Researcher: The target is a histidine kinase from Nostoc, possibly a single domain of it: MNNLSTKDLNRLRSQSKIILSRVEIFIETYLSETSLDENLVNETLEEIVKAANNLTTAASKMKTAETVQKLNGSK

The starting binder is a 90-residue minibinder: SDENERILREILEEARDRRRRFRRLLRSSGGNNPADRVIVAAAVRISSIVDSIVISAAAGDGSSPSDEFVDEIERFIAIILRDVRSRRRE

Predicted starting complex, target first:
């Protein structure tokens, strides 16, 4: 559908690219290394969790903005 | 909203390209460590969920799989940490 603003769509796209890029880079690095530092792995996974929370927040804000827009009917 | 339709199409194309890359990684990940295949499969699943969240929000579906998403992230973390600890004992 096309109820979301272009700005909101681009923000949602940007947040998804952050998490997916980190996951992809991590997997490529992880599979290519024979020895990994557990602390480095933990830090990278925490970054993925943070990006996942940011994505969830961004998606929730867009759902709320859509509801407010329908109620107001003016934008 | 021709601009929004273009952006959604780009999002779908990016998701399709990403799935091809991950499936290629999955096919090539089987070497001497079977955990690699499990980890790549988990990453594919996470990628699918993230893309589904974005596509559903862009389409105005209104549903949010946030509980499923968190569970899959935690499983991904647990699998990786278990494997990292196993490798260090070698």

What is the site like?

Modeller: It is a largely helical surface, met by three binder helices. The target offers hydrophobic side chains such as I19, F26, I27, Y30 and L45, along with charged R13, E24 and E38. All structures and binding effects here are computed, not measured. Each round is compared with the parent, the best design so far.

Researcher: If the binder carried D36P, would it bind more strongly?

Modeller: No, predicted binding stays about the same. In helix 2, proline rests against target L31 just as aspartate does, so that contact apparently needs no charge. The parent stays.

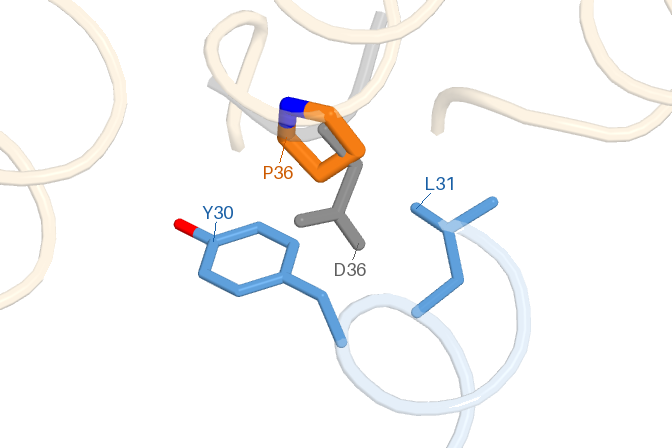
D36P near target Y30 and L31, with the old side chain gray, the new one orange and target residues blue. Dashes in these pictures mark polar contacts in a single prediction; some don't hold up in repeat predictions, and the text doesn't count them.

Researcher: Is I53E an upgrade or a downgrade?

Modeller: A sideways move in the predictions, and it is not kept. In helix 2, isoleucine only grazes target A59, while glutamate packs against it and forms a salt bridge with target K63. However, binder V50 and V54 lose contact with target L20 and L12, respectively, which may cancel the gain.

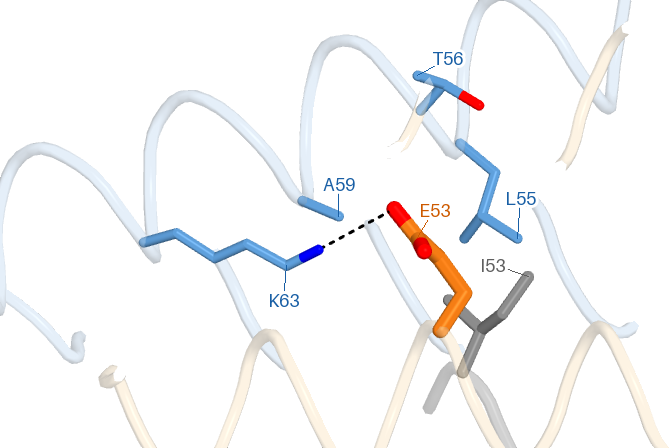
I53E with target L55, T56, A59 and K63.

Researcher: Should V40L go forward?

Modeller: It is optional, since modelled binding seems unaffected, and the parent stays. The longer helix 2 side chain keeps target L31 and also reaches I27, but binder E14 loses its salt bridge to target R13.

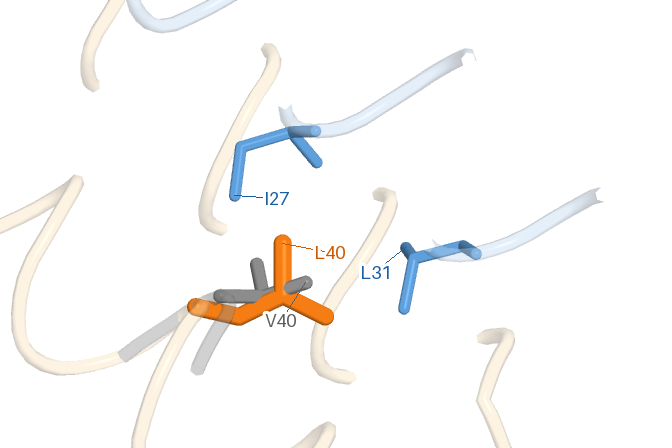
V40L with target I27 and L31.

Researcher: Verdict on S56N?

Modeller: Predicted to be neutral, and not kept. Neither polar side chain makes steady contact with the target from this spot in helix 2.

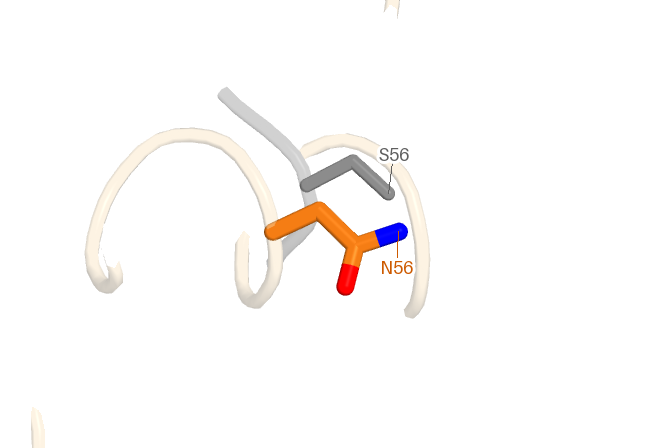
S56N, with no target residue close enough to draw.

Researcher: Does I80Q push affinity up or down?

Modeller: Down, as computed, so it is dropped. From helix 3, isoleucine nestles against target F26, Y30 and L45. Glutamine holds none of these, and the binder shifts position. A polar amide probably suits this hydrophobic patch poorly.

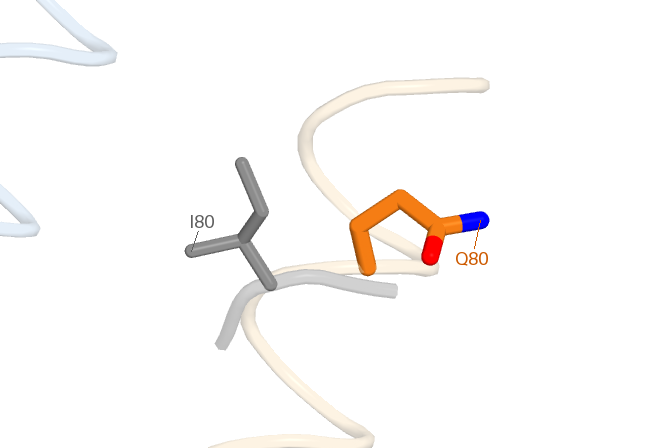
I80Q, with the old binder overlaid on the new pose and no target residue close enough to draw.

Researcher: What does D61E do to affinity?

Modeller: It raises predicted affinity and makes a new parent. Neither acid has a lasting target contact from this loop. Elsewhere, binder P65 gains target A59, and binder V54 trades target L12 for R13. The effect may be indirect, as the contacts give no clear explanation.

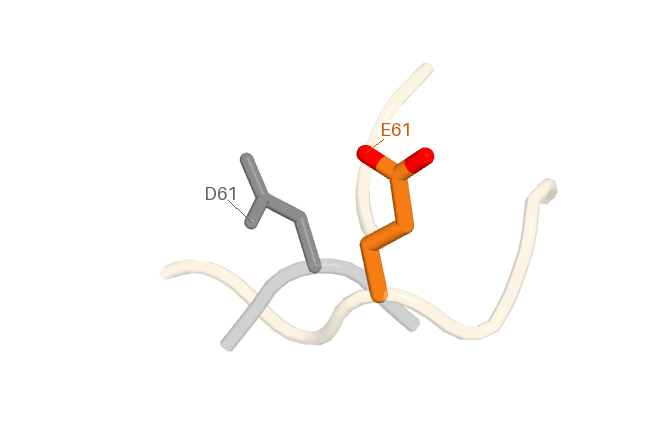
D61E, with the old binder overlaid on the new pose and no target residue close enough to draw.

Researcher: Would I77V strengthen binding?

Modeller: Yes, it is predicted to, and it joins D61E in the parent. Both side chains lie against target L45 from helix 3. The smaller valine may fit more comfortably, though the unchanged contact cannot confirm that.

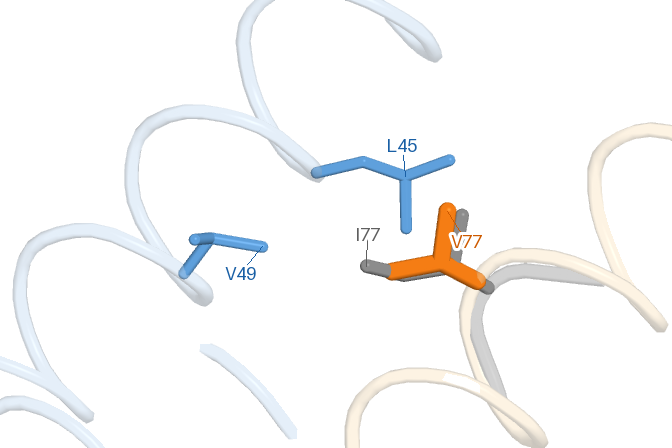
I77V with target L45 and V49.

Researcher: Is I39V an upgrade or a downgrade?

Modeller: A predicted downgrade, so isoleucine stays. Valine still meets target Y30 from helix 2, but with one carbon fewer it perhaps covers the ring less well.

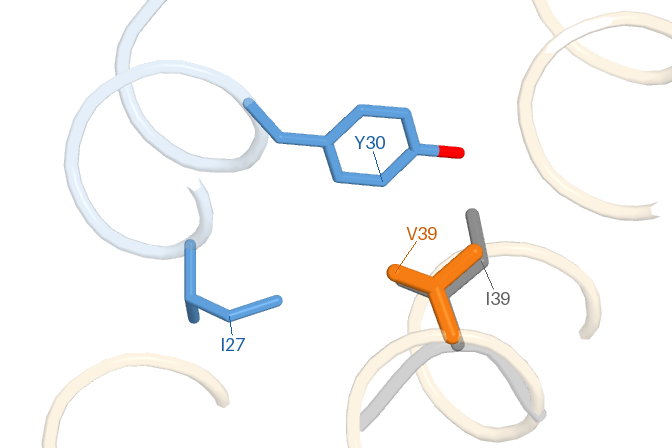
I39V with target I27 and Y30.

Researcher: Should F76W be carried forward?

Modeller: No, it seems to undermine modelled binding severely. Phenylalanine in helix 3 sits against target F26, I27 and L45. Tryptophan keeps those and adds V23 and I48. Yet binder V50 loses target I19, binder I73 loses target A52, and binder R88 loses a salt bridge to target E38. The larger ring plausibly wedges the surfaces apart.

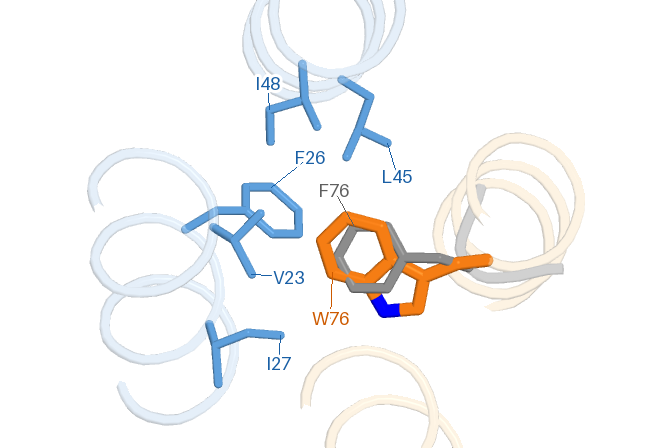
F76W with target V23, F26, I27, L45 and I48.

Researcher: Verdict on E3K?

Modeller: Detrimental in the predictions, and not kept. Glutamate near the start of helix 1 leans on target T6, which lysine only brushes. The looser contact or the reversed charge could be responsible.

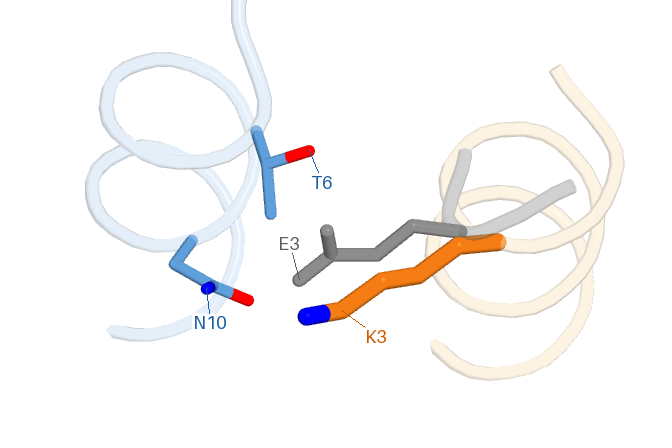
E3K with target T6 and N10.

Researcher: Does I11V+R88A move affinity up or down?

Modeller: Up, by prediction, and both changes enter the parent. In helix 1, valine preserves isoleucine's contact with target R13. In helix 3, alanine gives up arginine's salt bridge to target E38. Binder I53 also picks up target L12, while binder N4 loses a hydrogen bond to target T6. Neither change can be credited alone, but the salt bridge appears dispensable in this combination.

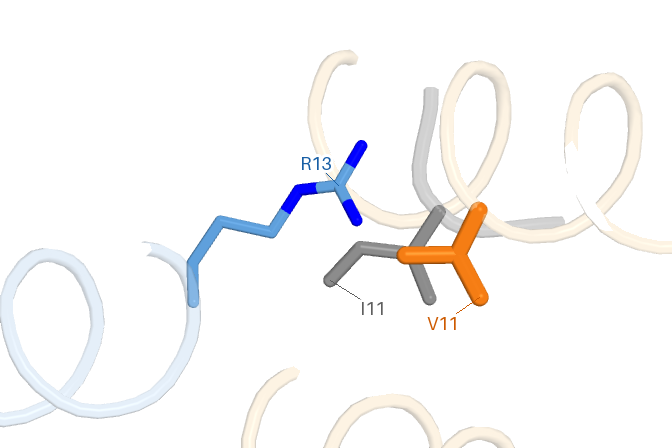
I11V, from the I11V+R88A pair, with target R13.

Researcher: What does A43G do to affinity?

Modeller: It reduces computed affinity, so alanine stays. Its methyl group touches target I27 from helix 2, and glycine hardly reaches. Glycine also tends to destabilize helices, which might contribute to contacts slipping elsewhere, including binder V50 on target I19.

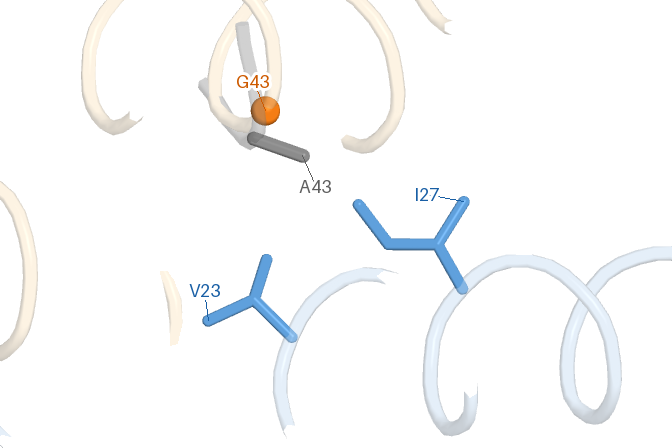
A43G with target V23 and I27.

Researcher: With N4R+F69K, would binding get stronger?

Modeller: No, it is expected to weaken, and the pair is dropped. In helix 1, asparagine skims target L9, whereas arginine packs on both N3 and L9. In helix 3, phenylalanine spans target I19, A52 and L55, and lysine retains none of them. Swapping that ring for a charge is the likelier cause, though the changes are not tested separately.

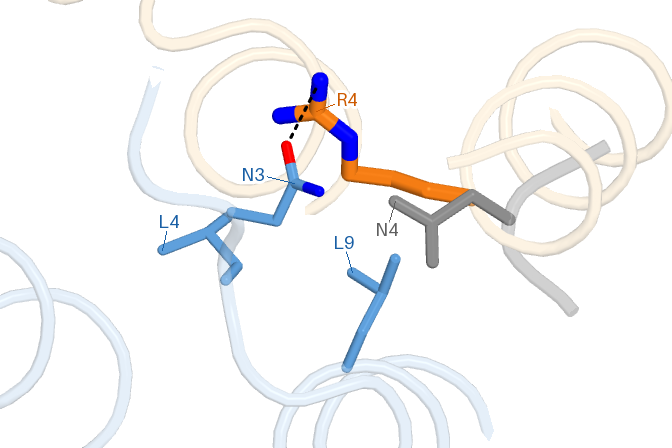
N4R, from the N4R+F69K pair, with target N3, L4 and L9.

Researcher: Is A57L an upgrade or a downgrade?

Modeller: A downgrade as modelled, so it is left out. Alanine in helix 2 contacts target M62, while leucine meets L12 and A59 instead. Binder I53 loses target L12 and binder P65 loses target T56, suggesting that the extra bulk displaces existing packing.

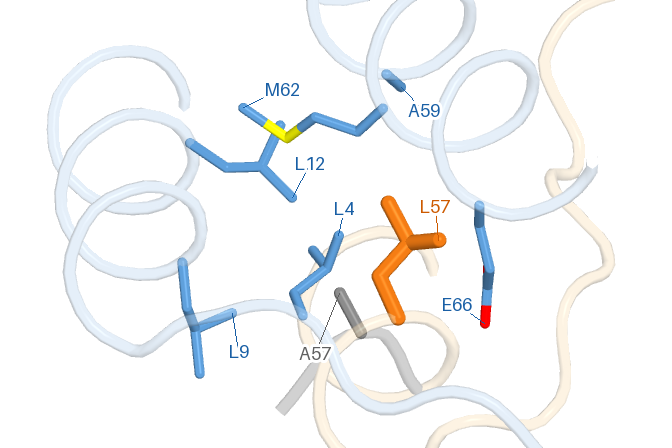
A57L with target L4, L9, L12, A59, M62 and E66.

Researcher: Should E61N+S63L go forward?

Modeller: No, the pair seems to hurt predicted binding. Loop position 61 remains without a steady target partner. Nearby, serine grazes target A59, and leucine only grazes A59 and K63. Binder I53 again loses target L12, but the contacts don't reveal which change matters.

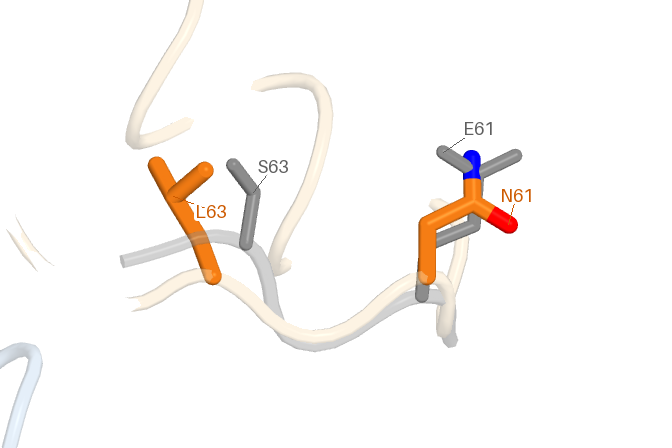
E61N+S63L, with no target residue close enough to draw.

Researcher: Verdict on I39V+D83A?

Modeller: Computed to be neutral, so the parent stays. Valine keeps isoleucine's contact with target Y30. In helix 3, alanine gives up aspartate's packing and hydrogen bond with that tyrosine, while binder D36 gains a hydrogen bond to it, possibly compensating. I39V alone fares worse, but on an earlier parent, so this does not show that D83A helps.

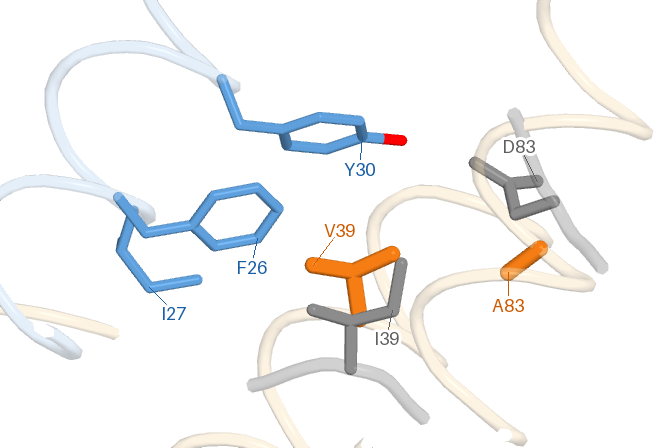
I39V+D83A with target F26, I27 and Y30.

Researcher: Which design comes out best overall?

Modeller: The one carrying I11V+D61E+I77V+R88A. It is predicted to bind far better than the start, with a confidently modelled interface: SDENERILREVLEEARDRRRRFRRLLRSSGGNNPADRVIVAAAVRISSIVDSIVISAAAGEGSSPSDEFVDEIERFVAIILRDVRSRARE

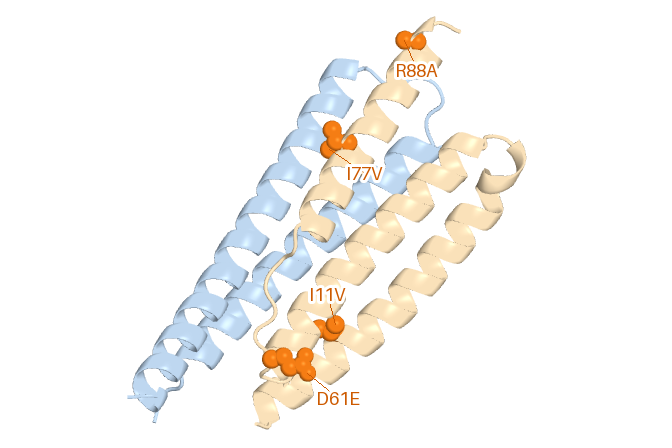
The final complex, with the target pale blue, the binder pale orange and side chains that differ from the start as orange spheres.

Researcher: So what does this target want from a binder?

Modeller: The predictions favor a closely fitted hydrophobic core. Binder F76 and I80 cover the patch around target F26 and L45, with valine preferred to isoleucine beside them at 77. Binder F69 and V50 cover target I19 and L55. Isoleucine at binder 39 suits target Y30, and alanines at 43 and 57 suit target I27 and M62.

Around that core, the model pairs binder E10 and E14 with target R13, binder R21 with target E24, and binder R85 with target E38, though no round changes those binder residues. Glutamate is favored at binder loop position 61, despite having no steady target contact.

The predictions argue against extra bulk at binder 76 or 57, glycine at 43, glutamine at 80, and lysine at 3 and probably 69. Reaching more target residues or adding a salt bridge does not by itself improve predicted binding, especially when existing packing is lost.